# Side-chain swaps in a minibinder against an SH3b domain-containing protein

The target was an SH3b domain-containing protein from Ruminococcus albus.

Target sequence: MANFKRRVLSAAVSLLMFGTAAGTAAGTACVVSQPITASAYTSWGGYNSPTYIKAKSGLNMRTGAGTNYKKITAIPYGTWVTTTRLSDNGWAYVTYKTKKKTYYGWIFLNNAQYAEVYLD

Starting binder sequence: MSEVERRAEEVIRKLEKRFGRKARVLRAEEEEDEIRFYIEFSDGNEVIVNFFLKSKNFTLFPKKQ

Folding the sequences together gives this model.
């Protein structure tokens, strides 16, 4: 049983906070602003899963799995895209094909409320 | 075999094929219109898979640790 990833995630989050917060001990008030490090995530993938955009206003695609990453484009409600990775903080890395170009980026699933990833 | 057991076997087969990792059902919850499976992969990642009774579709999303 691979508990390594859970512990690594905890350690990674702690390490990020610790990488700033350890130094840290000193800048405690500033370090609490380091909740930014709580945006650390891991991802896994290697597959193509059909994904439906159900957020009625559409859904932003971003350069990383977090609202602190730049927007690439917006995907309209009712669009089918392809998920190729999932992140442990609730995001999906998707391929969004339009007539003009193909976009790659992260969308927030909000526990399937904004987009549904289908197993097949 | 119960519907829950049948769908648990199906979801494991689909997940293992799709993700190339061993998976196991930690638990299942029956709801009015869906069965919710709590899944752990061999690498420690967790997902929730919903099986919708009417549409017969499986959806998944990552479970926050």
């Amino acid at each position: 049983m691979a508990n390594f990833k859970r512990r690594v995630l905890s350690a990674a989050v702690s390490l990020l906070m610790f990488g700033t917060a350890a130094g840290t001990a000193a800048g405690t008030a500033c370090v609490v602003s380091q909740p930014i490090t709580a945006s650390a995530y891991t991802s896994w993938g290697g597959y193509n899963s059909p994904t439906y955009i159900k957020a009625k206003s559409g859904l932003n695609m971003r350069t990383g799995a977090g609202t602190n990453y730049k927007k690439i484009t917006a995907i309209p409600y009712g669009t089918w895209v392809t998920t190729t990775r999932l992140s442990d903080n609730g995001w999906a890395y998707v391929t969004y094909k339009t007539k003009k170009k193909t976009y790659y980026g992260w969308i927030f699933l909000n526990n399937a409320q904004y987009a549904e990833v289908y197993l097949d | 075999m119960s519907e829950v057991e049948r769908r648990a076997e199906e979801v494991i087969r689909k997940l293992e094929k799709r993700f190339g990792r061993k998976a196991r059902v930690l638990r299942a919850e029956e709801e009015e219109d869906e069965i919710r499976f709590y899944i752990e992969f061999s690498d420690g990642n967790e997902v929730i898979v919903n099986f919708f009774l009417k549409s017969k579709n499986f959806t998944l999303f990552p479970k926050k640790q």

All structures and effects were computed rather than measured, each effect resting on how a structure prediction model rated the interface.

1. The starting binder served as the template, the design to be edited until a mutant surpassed it. Swapping Asn57 to Phe, Thr59 to Phe and Pro62 to Asp, all in its fourth strand, made predicted affinity far lower. Asn57 and Thr59 had rested against target Tyr118, and Pro62 against target Trp44, Leu86, Ser87 and Gly90. The mutant could not be placed reliably. A charge in proline's largely nonpolar niche may have been costly, although no swap was tested alone.

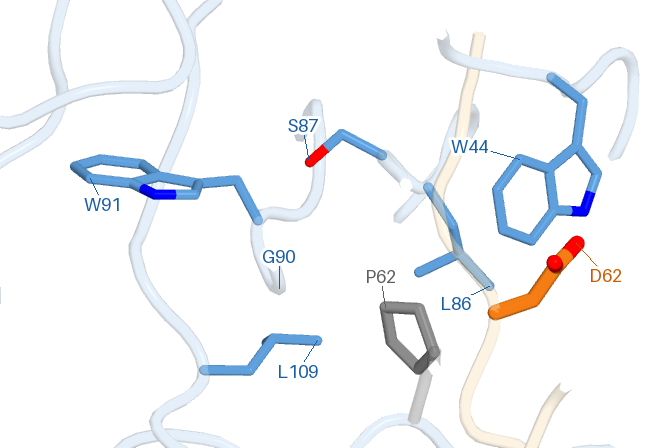
Pro62 to Asp overlaid on the template's pose, with the old side chain gray, the new one orange and target residues, including Trp44 and Leu86, blue. The close-ups each come from a single predicted structure, whose polar contacts are dashed; only those that persist from model to model count as bonds in the text.

2. A mutant with Val11 to Leu and Leu15 to Val in the helix was predicted to bind worse. Position 11 only grazed target Leu119 before and after, while position 15 stayed in contact with it. The contacts thus offered no clear explanation, though valine is shorter than leucine and generally less suited to a helix.

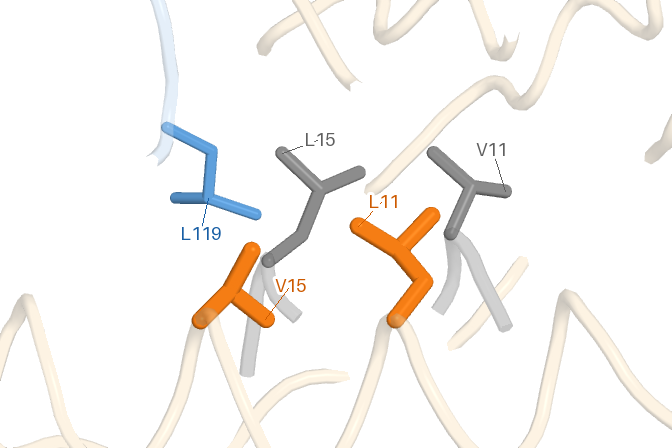
Leu15 to Val and Val11 to Leu, with target Leu119.

3. Arg18 to Leu in the helix, Glu40 to Tyr in the second strand and Leu60 to Lys in the fourth were together predicted to impair binding severely. Arg18 had hydrogen-bonded to target Ser49 and the backbone of Asn48 and Leu119, Leu60 had lain against target Val117 and Leu119, and Glu40 had made no steady contact. No dependable pose emerged, plausibly because leucine cannot supply arginine's hydrogen bonds and lysine brought charge to a hydrophobic patch.

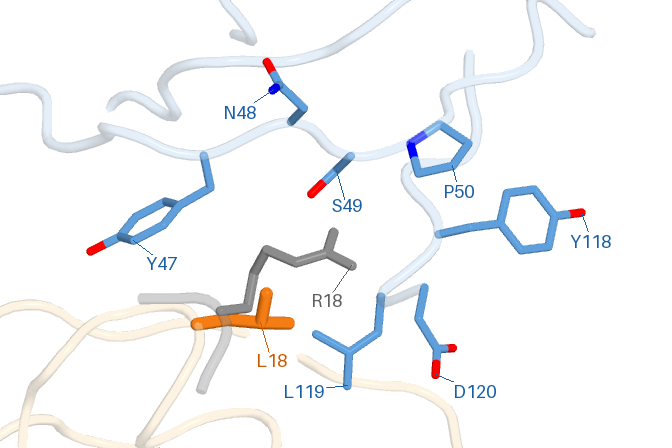
Arg18 to Leu overlaid on the template's pose, near target Tyr47, Asn48, Ser49 and Leu119.

4. With Lys22 to Arg in a loop and Asn57 to Lys and Leu60 to Val in the fourth strand, the mutant was predicted to bind better and became the template. Arg22 had no steady partner, and Lys57 retained the contact with target Tyr118. Val60 kept the backbone hydrogen bond to target Val117 and the contacts with Val117 and Leu119, while binder Val49 newly reached Leu119. Valine's preference for strands may have helped, but the gain belonged to the three swaps jointly.

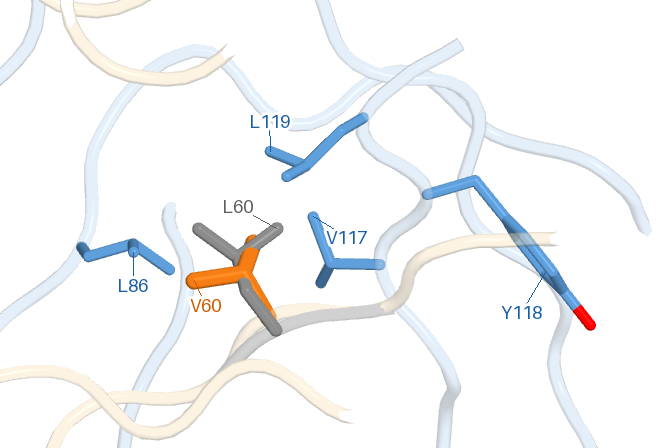
Leu60 to Val, with target Leu86, Val117, Tyr118 and Leu119.

5. Arg21 to Ile in a loop and Thr59 to Asp in the fourth strand gave a far poorer predicted binder. Arg21 had leaned on target Trp44 and Thr59 on target Tyr118, and the mutant had no trustworthy placement. Aspartate is a poor strand former and an unpromising partner for an aromatic ring, which could account for part of the loss.

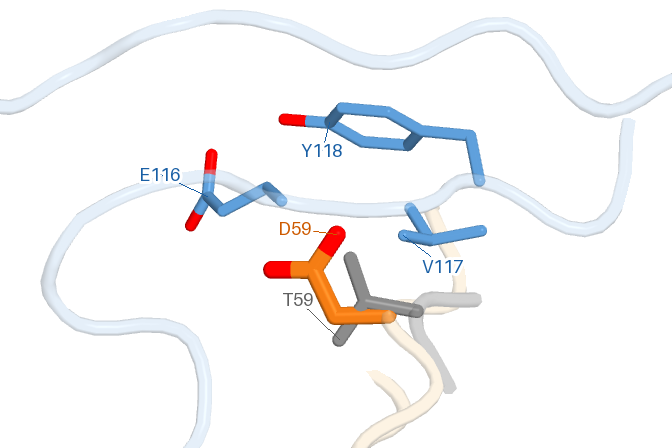
Thr59 to Asp overlaid on the template's pose, beside target Glu116, Val117 and Tyr118.

6. Predicted affinity was lower after Val60 to Ala and Phe61 to Lys in the fourth strand and Lys63 to Ala just beyond it. Ala60 kept its backbone hydrogen bond but no longer nestled against target Val117. Lys61 hydrogen-bonded to target Asn111 but lost Ala112, and position 63 lost a faint contact with target Asp88. The binder shifted, and a new hydrogen bond from its Thr59 to target Glu116 apparently did not repay the lost nonpolar contacts.

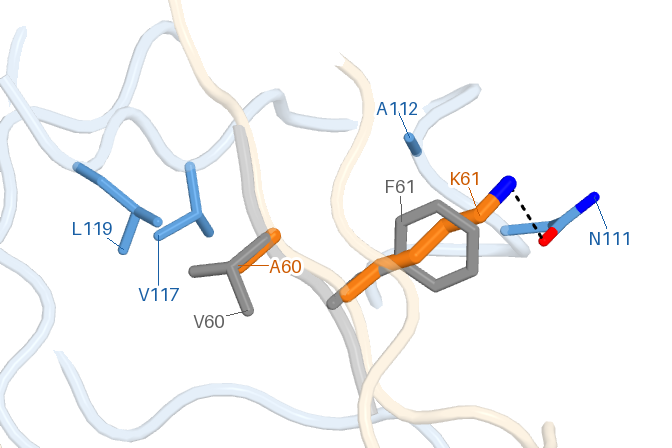
Val60 to Ala and Phe61 to Lys, with the template overlaid on the new pose near target Asn111, Ala112, Val117 and Leu119.

7. Val49 to Ile in the third strand and Lys57 to Ile in the fourth left the design much less likely to bind, by the model. Ile57 still met target Tyr118, but Ile49 lost target Leu119. The pose moved, gaining some contacts while separating binder Arg21 and Asn45 from target Trp44, and binder Phe19 from target Leu86. Position 49 may have had little room for a larger side chain.

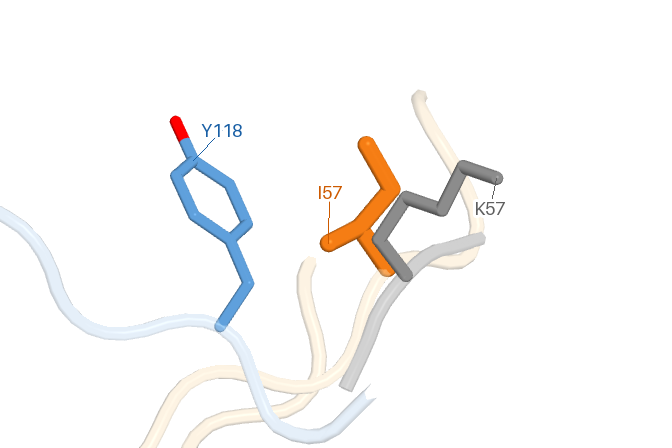
Lys57 to Ile beside target Tyr118, with the template overlaid on the new pose.

8. The mutant carrying Asn45 to Tyr and Val49 to Trp in the third strand and Phe58 to Tyr in the fourth was predicted to bind far worse. Asn45 had touched target Trp44, while Val49 and Phe58 had both met target Leu119. All three swaps added bulk, so crowding was a reasonable suspicion, but there was no reliable complex in which to check it.

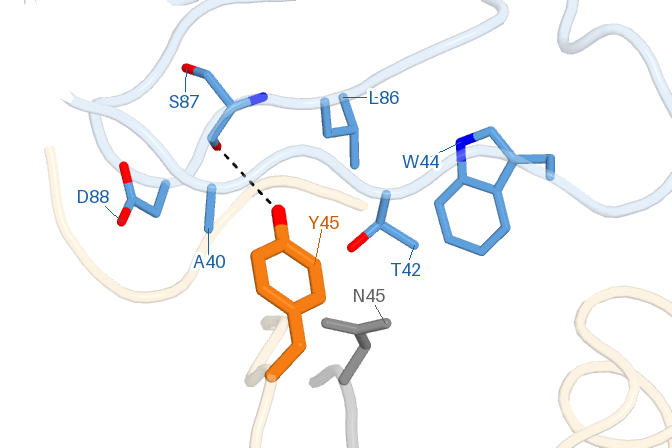
Asn45 to Tyr, with target residues including Thr42, Trp44 and Leu86.

9. Phe58 to His in the fourth strand and Lys64 to Arg in the terminal loop were predicted to improve binding, and both were carried into the template. His58 preserved the backbone pairing and contact with target Leu119, and now also lay against and hydrogen-bonded to target Asp120. Where Lys64 had only brushed the surface, Arg64 settled against target Asn89, Gly90 and Phe108. Binder Arg21 also gained a hydrogen bond to the backbone of target Gly45. Histidine's polar ring and arginine's broad, flat end could each have contributed.

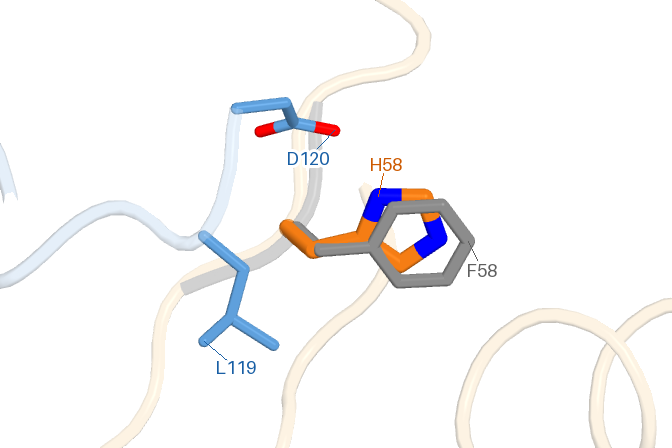
Phe58 to His beside target Leu119 and Asp120, with the template overlaid on the new pose.

10. Combining the strand swaps Val49 to Leu and Lys57 to Arg with the loop swap Lys63 to Val lowered predicted affinity sharply. Arg57 formed a salt bridge with target Asp120, but binder Lys14 lost its own as the pose shifted. Leu49 scarcely reached target Leu119, binder Leu15 lost it, and position 63 remained marginal. The new salt bridge seemed to come at the expense of the helix's contacts.

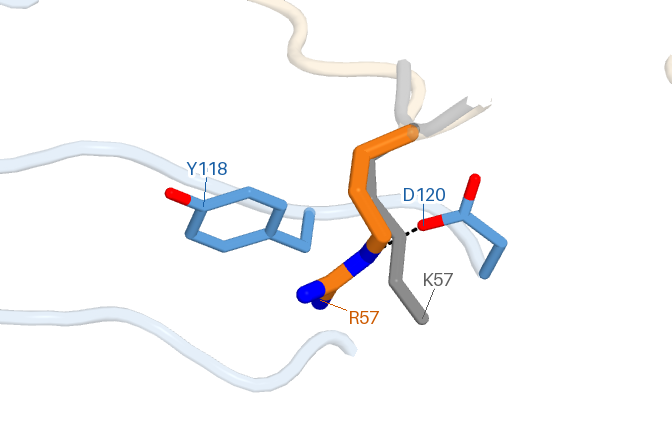
Lys57 to Arg, with target Tyr118 and Asp120.

11. Phe19 to His in the helix, Asn45 to Asp in the third strand and Arg64 to Phe in the terminal loop produced a much poorer predicted binder. In an altered pose, position 19 exchanged target Trp44, Gly46 and Leu86 for Tyr47, and position 64 exchanged target Phe108 for Asp88. Asp45 stayed on target Trp44, but binder Arg18 and Arg21 each lost a hydrogen bond to the target backbone. Histidine was perhaps too polar for the patch that Phe19 had covered.

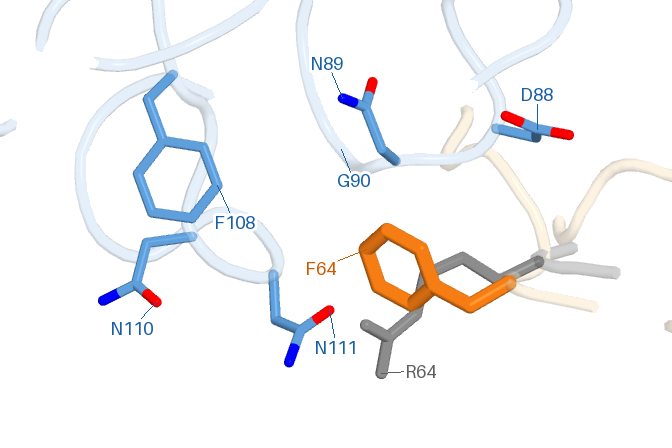
Arg64 to Phe, with target residues including Asp88, Asn89, Gly90 and Phe108.

12. After Ala8 to Val in the helix, Arg22 to Lys in a loop and Glu46 to Ala in the third strand, the design was less likely to bind, by the model. None of these positions touched the target steadily, before or after, so the effect was presumably indirect. Binder Arg18 and Arg21 lost their hydrogen bonds to target Tyr47 and Gly45, respectively.

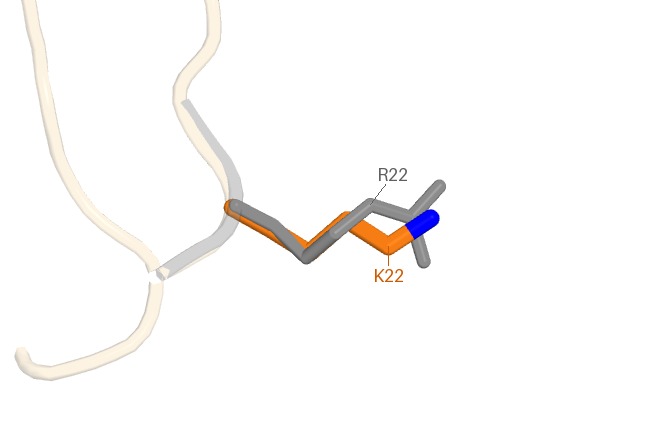
Arg22 to Lys, with the template overlaid on the new pose and no target residue close enough to draw.

13. Lys14 to Tyr in the helix, Ala28 to Arg in the first strand and His58 to Phe in the fourth were predicted to impair binding greatly. Tyr14 touched target Asp120 but could not replace lysine's salt bridge, and Phe58 kept target Leu119 while giving up the hydrogen bonds to Asp120. Position 28 stayed out of the interface. Depriving Asp120 of these polar partners was the likeliest cause.

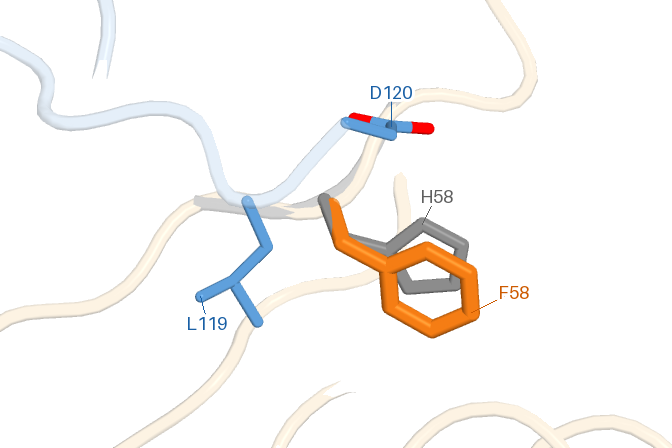
His58 to Phe near target Leu119 and Asp120, with the template overlaid on the new pose.

14. Predicted affinity was far lower with Val4 to Met in the helix and Thr59 to Trp and Phe61 to Thr in the fourth strand. Val4 had lacked a steady contact, whereas Thr59 had adjoined target Tyr118 and Phe61 had covered target Asn111 and Ala112. The model found no convincing arrangement, possibly because position 59 became too bulky or position 61 lost its ring.

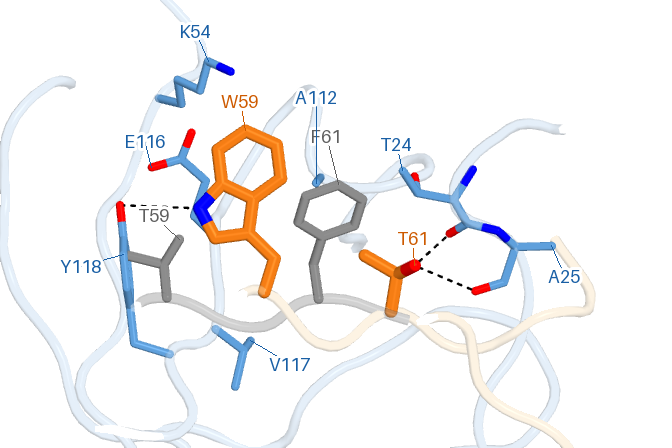
Thr59 to Trp and Phe61 to Thr, with target residues including Ala112, Glu116 and Tyr118.

15. A mutant bearing Arg22 to Leu in a loop, Leu26 to Lys in the first strand and Pro62 to Ile in the fourth was predicted to bind much worse. Only Pro62 had been in steady contact, with target Leu86, Ser87 and Gly90. The mutant's position on the target was uncertain. Nonpolar character alone may not have replaced proline's compact ring, though the other swaps could also have disturbed the fold.

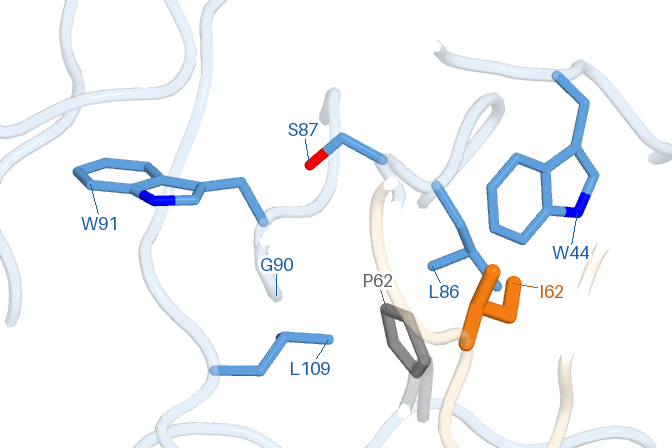
Pro62 to Ile overlaid on the template's pose, near target Leu86, Ser87 and Gly90.

16. Val25 to Tyr in the first strand and His58 to Asn in the fourth made binding far less likely, by the model. Asn58 kept the hydrogen bonds to target Leu119 and Asp120, losing only the snug fit against Asp120, and position 25 had no steady contact in either form. So small a change hardly explained the drop. Histidine's ring may have mattered, or Tyr25 may have strained the binder.

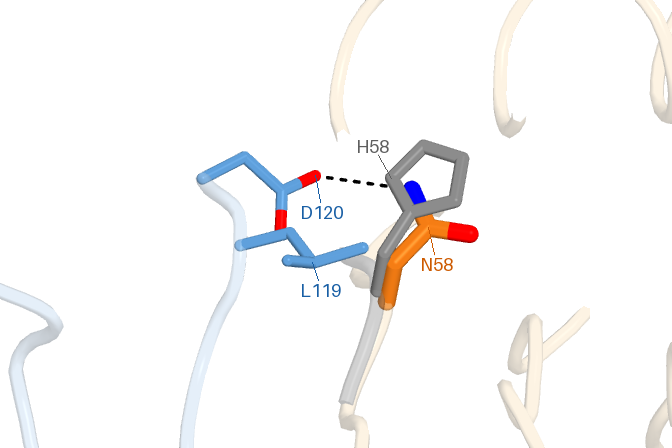
His58 to Asn, with target Leu119 and Asp120.

17. With Glu16 to Lys in the helix, Pro62 to Thr in the fourth strand and Gln65 to Glu at the chain's end, the mutant was a far poorer predicted binder. Glu16 had made no steady contact, Pro62 had sat beside target Leu86, and Gln65 had paired its backbone with target Asp88. No credible pose was obtained. Losing proline again, or placing glutamate beside an aspartate of like charge, might have been responsible.

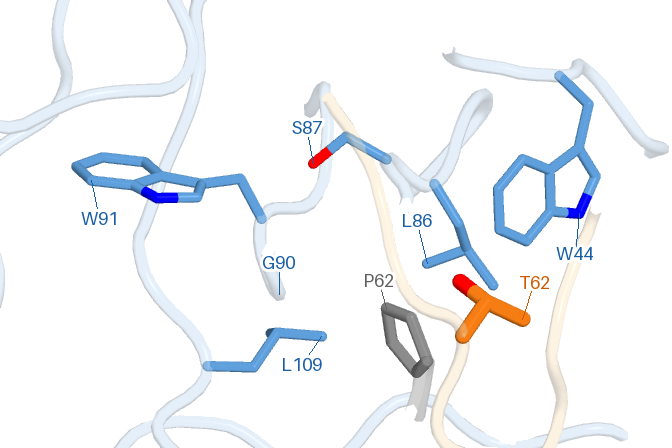
Pro62 to Thr overlaid on the template's pose, near target Trp44, Leu86, Ser87 and Gly90.

The best design overall was mutant 9, which was predicted to bind far better than the starting binder. It carried Lys22 to Arg, Asn57 to Lys, Phe58 to His, Leu60 to Val and Lys64 to Arg.

Final binder sequence: MSEVERRAEEVIRKLEKRFGRRARVLRAEEEEDEIRFYIEFSDGNEVIVNFFLKSKKHTVFPKRQ

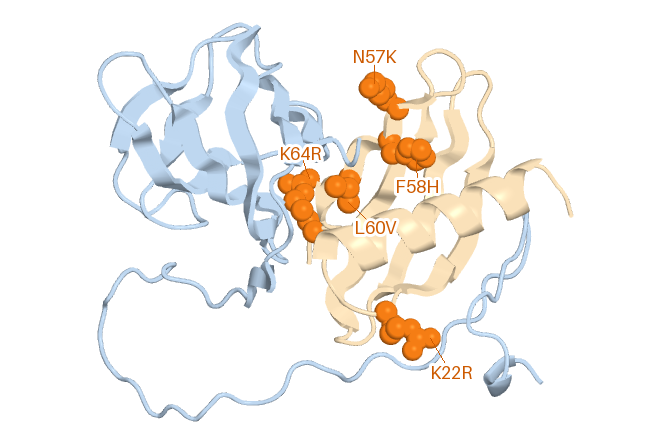
The final complex, with the target pale blue, the binder pale orange and side chains that differ from the start as orange spheres.

The predictions favored a binder whose fourth strand paired, through the backbone at positions 58 and 60, with target Leu119 and Val117. Modest nonpolar side chains on the binder, Leu15, Val49 and Val60, gathered around Leu119, while target Asp120 was best served by a positive Lys14 and the hydrogen-bonding ring of His58. Along the same strand, Lys57 and a small Thr59 met target Tyr118, aromatic Phe61 covered target Asn111 and Ala112, and compact Pro62 fitted beside target Leu86. Elsewhere on the binder, Phe19 offered a nonpolar ring to target Trp44, Arg18 and Arg21 donated hydrogen bonds to the target backbone, and the long Arg64 reached target Phe108.

The predictions disfavored mutants that replaced Pro62, Phe61 or Thr59, enlarged Val49, put alanine or lysine at position 60, or removed the polar partners of target Asp120. Every mutant that shifted the pose also fared worse, even when it gained contacts. Because the swaps always came in groups, these preferences for individual positions remained inferences.